# Reshaping a minibinder for an excisionase-family protein

The target, an excisionase-family DNA binding domain-containing protein from Acidaminococcaceae: MNEEKNTKDSTINSEDLIYVEDVIKMFGGKITKNIIYAWIREKKLPAMKVGRRFVFSRKRVQAFMAKRLGLAS

The starting 94-residue minibinder: SNSYDLYDAAEMVYYAYMDVLGEEGDEDEVEKFIKKVLSGNFEDELTDILKKMSKKQLKKFYKAVEDIEELAEGNKEAQKVLKKIKKIIKKFMQ

Predicted complex (target, then binder):
Amino acid sequence: MNEEKNTKDSTINSEDLIYVEDVIKMFGGKITKNIIYAWIREKKLPAMKVGRRFVFSRKRVQAFMAKRLGLAS
Amino acid sequence: SNSYDLYDAAEMVYYAYMDVLGEEGDEDEVEKFIKKVLSGNFEDELTDILKKMSKKQLKKFYKAVEDIEELAEGNKEAQKVLKKIKKIIKKFMQ
């Protein structure tokens, strides 16, 4: 089952847990790790550490994107 | 108890100073920096980086290190190193 992988290194599943690389893809490759790490330390985008990787909720990233796109337009 | 250790703190410090310098981070270079922090052999490299920063950039980096310190609050090893980094930055801000 997916839980035996300790979810730290699991592949993307239907629960929409994603990694930094996936966040970059969601922004169309237009952002860098620098900016994502800044959002984490500034507490603008919640993240969890699973092993050595940051993990995000896809839904929360989408909401974050919608907010920033609204501010940009 | 806490989710951020010295390795995580070092990684975040790397991306923080790359952000402040306006440079894109590199996965191979971040590993080199992390190894130097973990071995306690980072001060010369950090000093060289800080020499490139304006006073405004130094202030931004100091604040970023404070944010990282807060995230690593429960890890004494990370706290000790982050406090040392802040002390070094302050020397350049004067």

The target's site included helical residues Lys33, Asn34, Tyr37, Ile40 and Arg41, strand residues Lys49 and Phe54, and loop residues Thr32, Lys43 and Arg52. It mixed positive charges with aromatic and aliphatic surface, and the binder faced it mainly with helices 1 and 4 and nearby loops.

All structures and binding outcomes here were computed, and none was measured. Each step made replacements in the incumbent, the best binder so far, and these were carried forward only where stated.

## 1. Ile68Glu

Ile68, in binder helix 4, rested against the target's Arg41. With glutamate there, predicted binding was greatly reduced. The model could not place the binder reliably, so the cause is uncertain, but an opposite charge was evidently no substitute for isoleucine.

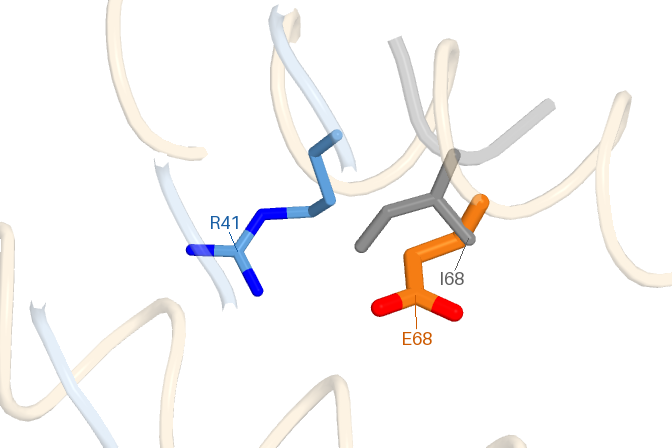
Ile68Glu beside target Arg41, with the old side chain gray, the new one orange and target residues blue. These views use one predicted model apiece and draw its polar contacts as dashes; the text goes by what most predictions agree on, which may be fewer bonds.

## 2. Tyr4Ser

Tyr4, in the binder's opening loop, lay against target Lys49 and Phe54. Serine was predicted to be severely damaging. No trustworthy complex emerged; presumably the small side chain could not cover the surface that the ring had.

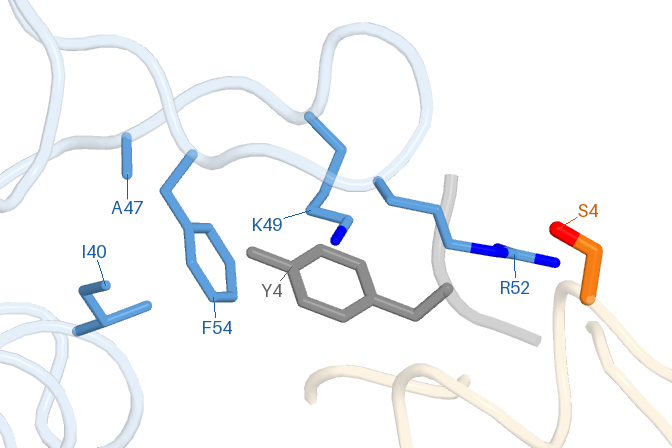
Tyr4Ser, overlaid on the earlier pose, with target Ile40, Ala47, Lys49, Arg52 and Phe54.

## 3. Phe92Ala

Phe92, in binder helix 5, made no consistent contact with the target. Predicted binding was essentially unchanged by alanine. It too stayed clear of the interface, which probably explains the indifference.

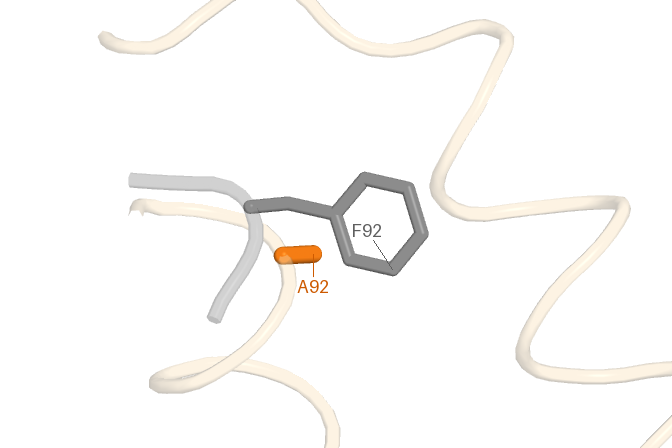
Phe92Ala, with no target residue near enough to draw.

## 4. Leu71Glu

Leu71 of binder helix 4 leaned on target Ile40 and Arg41. The glutamate variant was a poorer predicted binder. Glu71 formed a salt bridge with target Lys43 instead, while binder Ala16 met Arg41 and binder Asp19 left target Asn34. The new ion pair apparently did not repay the lost nonpolar contact.

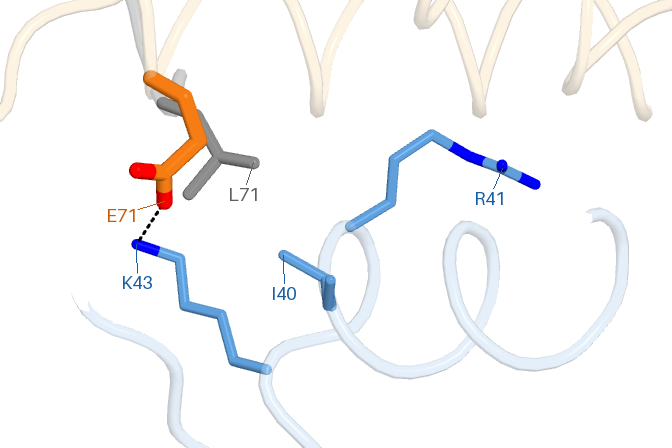
Leu71Glu with target Ile40, Arg41 and Lys43.

## 5. Met18Ser

Met18, in binder helix 1, only grazed target Asn34. Serine was predicted to be tolerated. It hydrogen-bonded to Asn34 without a net gain, perhaps because water satisfies such polar groups about equally well.

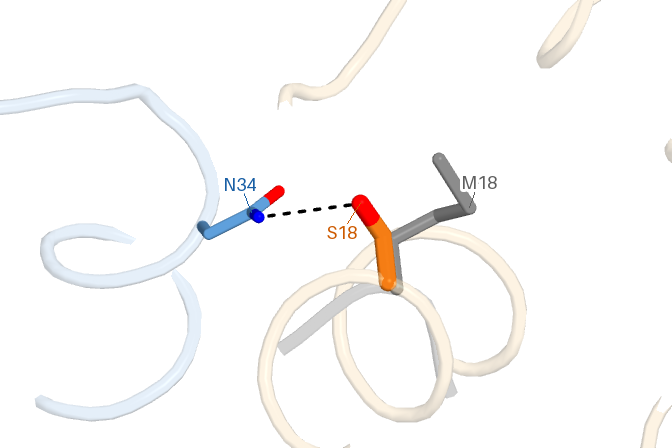
Met18Ser beside target Asn34.

## 6. Asp5Gly

Asp5, in the binder's opening loop, formed a salt bridge with target Arg52. The glycine variant was less likely to bind, by the model. Gly5 had no lasting contact, so the missing charge pair, and possibly a floppier loop, could account for this.

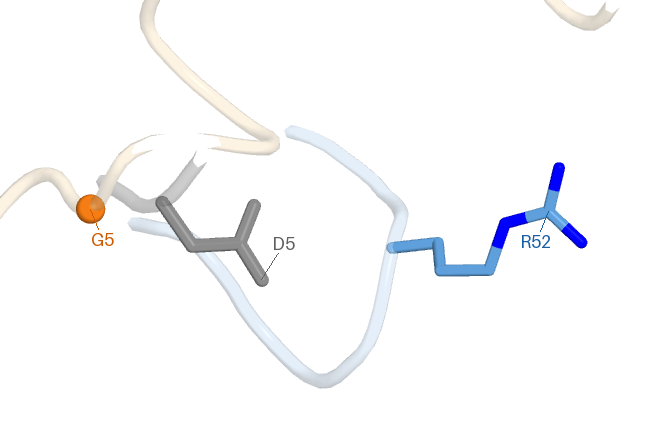
Asp5Gly beside target Arg52.

## 7. Glu70Gln

Glu70 of binder helix 4 paired with target Lys43. Glutamine left predicted binding about the same. It only brushed Lys43, and binder Asp67 came near the like-charged target Glu42. This salt bridge seemed to contribute little.

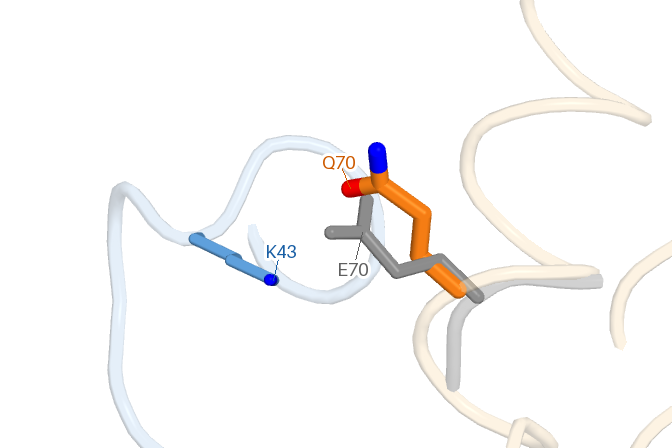
Glu70Gln beside target Lys43.

## 8. Gly25Leu

Gly25, in the loop after binder helix 1, lightly touched target Asn34. Leucine was expected to reduce affinity. It found no stable contact, binder Asp19 and the Glu23 backbone lost Asn34, and binder Glu24 lost target Thr32. The loop may need backbone angles that glycine adopts most easily.

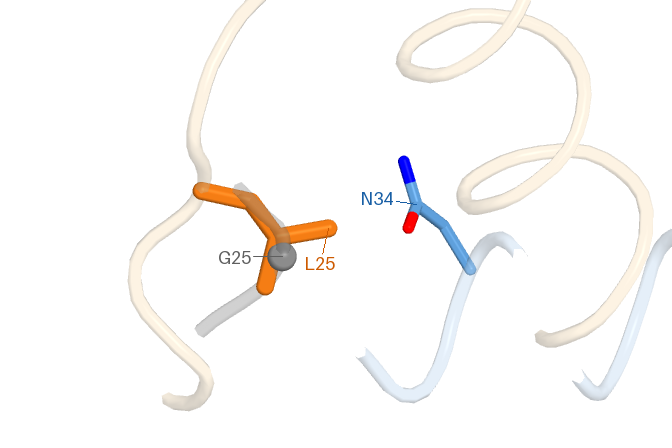
Gly25Leu near target Asn34.

## 9. Tyr7Glu

Tyr7 of binder helix 1 lay against target Arg52. Predicted binding was reduced with glutamate, although both Glu7 and binder Glu11 now formed salt bridges to Arg52. Already paired with binder Asp5 and Asp8, that arginine probably gained more from an aromatic neighbor than from further acids.

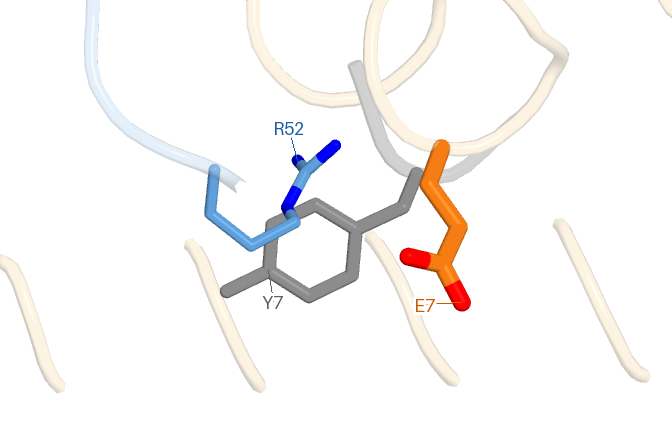
Tyr7Glu beside target Arg52.

## 10. Glu11Gly

Glu11, in binder helix 1, both pressed against and hydrogen-bonded to target Tyr37. Glycine was predicted to be damaging. Both interactions vanished, binder Tyr15 lost target Asn34, and binder Asp67 approached target Glu42. Besides removing contacts, glycine may have loosened the helix.

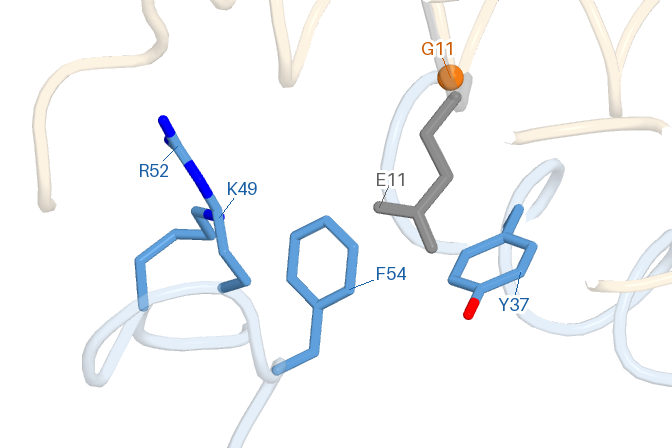
Glu11Gly with target Tyr37, Lys49, Arg52 and Phe54.

## 11. Glu27Asp and Ile68Thr

Glu27, in binder helix 2, paired with target Lys33 but sat close to the like-charged target Glu21; Ile68 rested on target Arg41. Together the replacements were predicted to be advantageous, and this variant became the incumbent.

The shorter Asp27 kept the salt bridge without crowding Glu21, while Thr68 only skimmed Arg41. Arg41 gained a backbone hydrogen bond with binder Met12 and lost its salt bridge to binder Asp19, and binder Asp67 neared target Glu42. Eased repulsion at position 27 is a plausible reason, but neither replacement was tested alone.

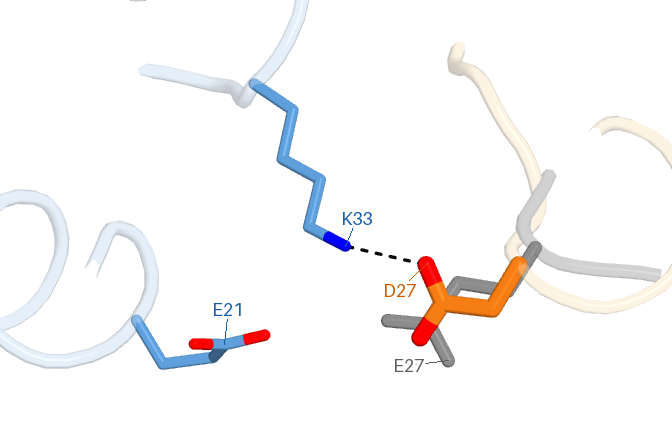
Glu27Asp with target Glu21 and Lys33.

## 12. Glu24Pro

Glu24, in the loop after binder helix 1, sat against target Thr32. Proline improved predicted binding and was carried forward. It touched Thr32 and target Asn34 only lightly, while binder Glu11 gained a salt bridge with target Lys49. Proline may have stiffened the loop in a useful shape.

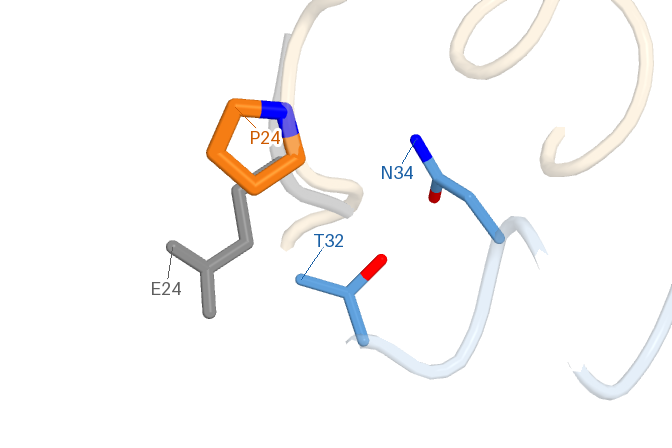
Glu24Pro with target Thr32 and Asn34.

## 13. Asp19Leu

Asp19 of binder helix 1 contacted target Asn34. The leucine variant was a far poorer predicted binder. Leu19 still reached Asn34, but the binder's Gly25 lost a backbone hydrogen bond to that residue, and its Glu11 lost the bridge to target Lys49. A bulkier, greasy side chain probably fitted this polar spot badly.

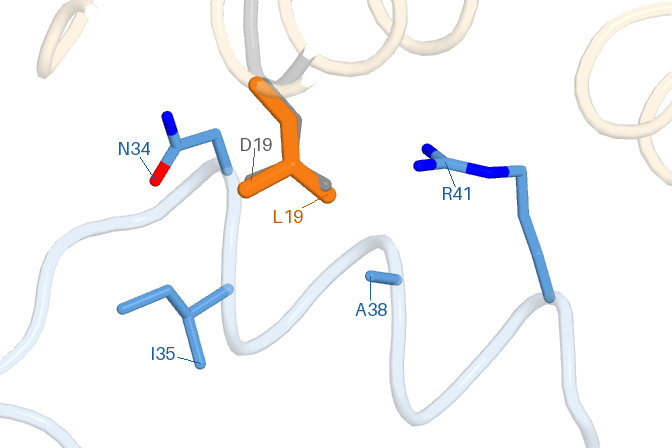
Asp19Leu with target Asn34, Ile35, Ala38 and Arg41.

## 14. Pro24His

The binder's Pro24 made glancing contact with target Thr32 and Asn34. Histidine was expected to lower affinity. It kept those light contacts, but the backbone bond from binder Gly25 to Asn34 disappeared, consistent with proline's having held the loop in shape.

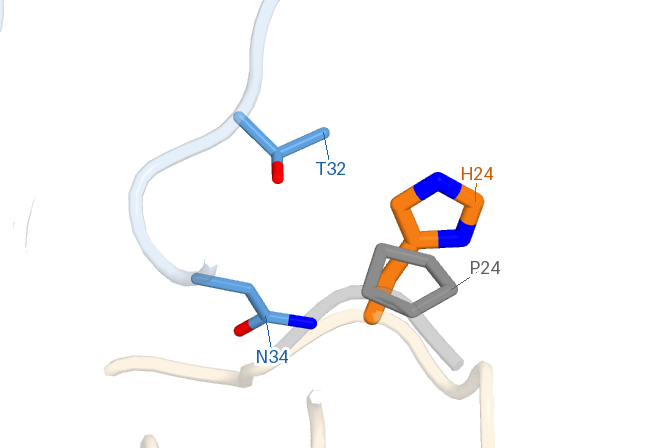
Pro24His with target Thr32 and Asn34.

## 15. Glu23Val

Glu23, in the same binder loop, made a backbone hydrogen bond with target Asn34. The valine variant was more likely to bind, by the model, and became the incumbent. The bond persisted, and binder Pro24 settled against target Thr32. Valine's side chain made no evident contact, so it probably acted through loop shape.

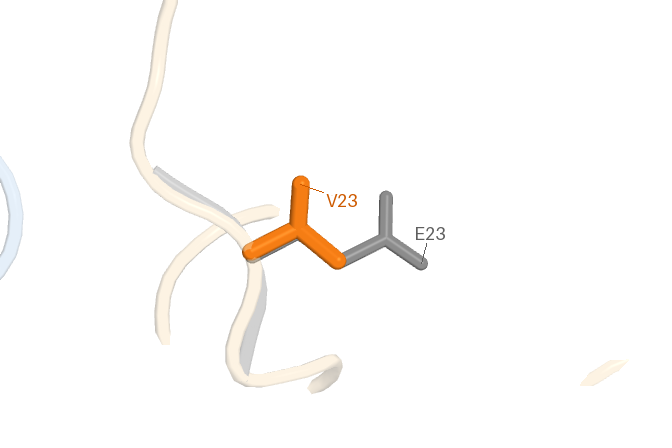
Glu23Val, with no target residue within drawing range.

## 16. Ser3Asn and Leu71Met

The binder's Ser3, in its opening loop, had no regular target contact, and Leu71 leaned on target Arg41. The two replacements were predicted to be tolerated, without real gain. Asn3 stayed free and Met71 kept the Arg41 contact, suggesting that methionine could supply the nonpolar surface that glutamate had not.

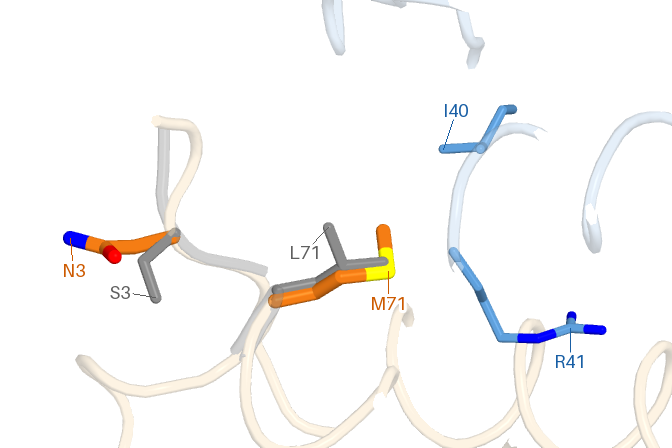
Leu71Met and Ser3Asn, with target Ile40 and Arg41.

## 17. Tyr4Pro

The binder's Tyr4 still covered target Lys49 and Phe54. With proline, predicted binding was reduced. Pro4 held neither residue, though binder Asp8 now lay against Lys49. Binder Met12 lost target Ile40 and its backbone bond with target Arg41, while binder Leu71 shifted from Arg41 to Ile40. As with serine, losing the ring was the likely cause.

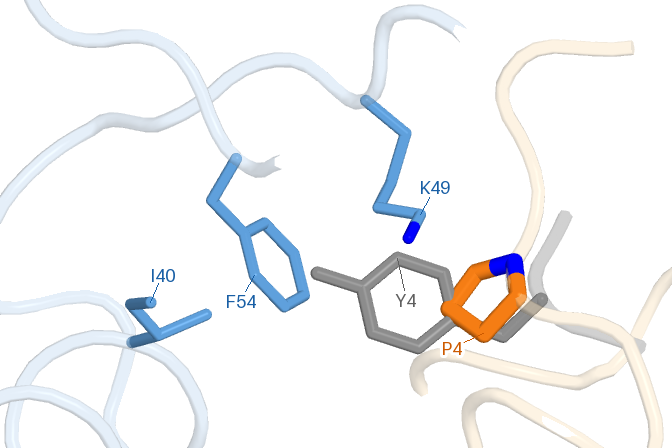
Tyr4Pro with target Ile40, Lys49 and Phe54.

## 18. Met18Glu

Met18 of binder helix 1 still just reached target Asn34. Glutamate was expected to reduce affinity sharply. Glu18 and binder Tyr15 pressed against Asn34, which lost its backbone bonds with binder Val23 and Gly25. Since serine had been tolerated in the starting design, the trouble was probably a long, charged group intruding rather than the absence of methionine.

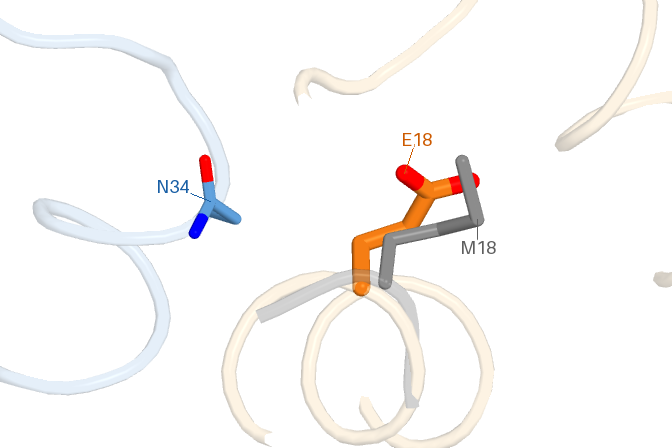
Met18Glu beside target Asn34.

## The final design

The best design came from step 15 and carried Glu23Val, Glu24Pro, Glu27Asp and Ile68Thr. It was a far better predicted binder than the starting design, with a confidently modelled interface.

Its sequence: SNSYDLYDAAEMVYYAYMDVLGVPGDDDEVEKFIKKVLSGNFEDELTDILKKMSKKQLKKFYKAVEDTEELAEGNKEAQKVLKKIKKIIKKFMQ

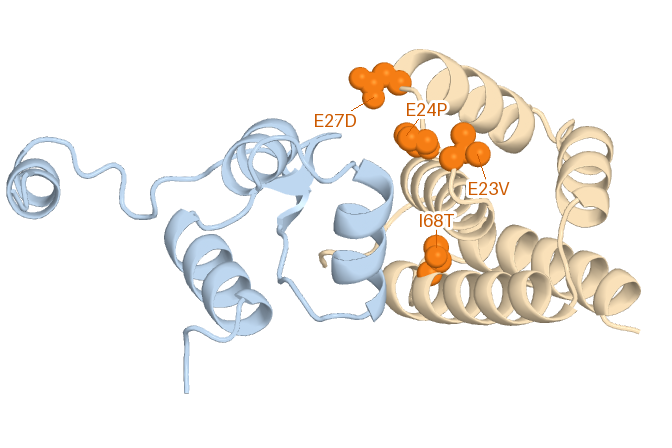
The final complex, with the target pale blue, the binder pale orange and side chains that differ from the start as orange spheres.

## What this target wants

The predictions favor aromatic rings at binder position 4, against target Lys49 and Phe54, and at position 7, against target Arg52. They favor aspartate at 5 for Arg52, glutamate at 11 for target Tyr37, and leucine or methionine at 71 for target Arg41. Binder Asp8, Met12 and Tyr15 also carried the modelled interface but were never varied.

Around target Asn34, the model prefers binder Asp19 and a Val23–Pro24–Gly25 loop that offers backbone hydrogen bonds. Binder Asp27, paired with target Lys33, was favored in combination with Thr68. The charge at binder position 70 and the ring at 92 appeared dispensable.

The predictions argue against leucine at binder positions 19 and 25, and against adding acids simply because the site is positive: glutamate at 7, 18, 68 or 71 reduced predicted binding, even where it made a new salt bridge.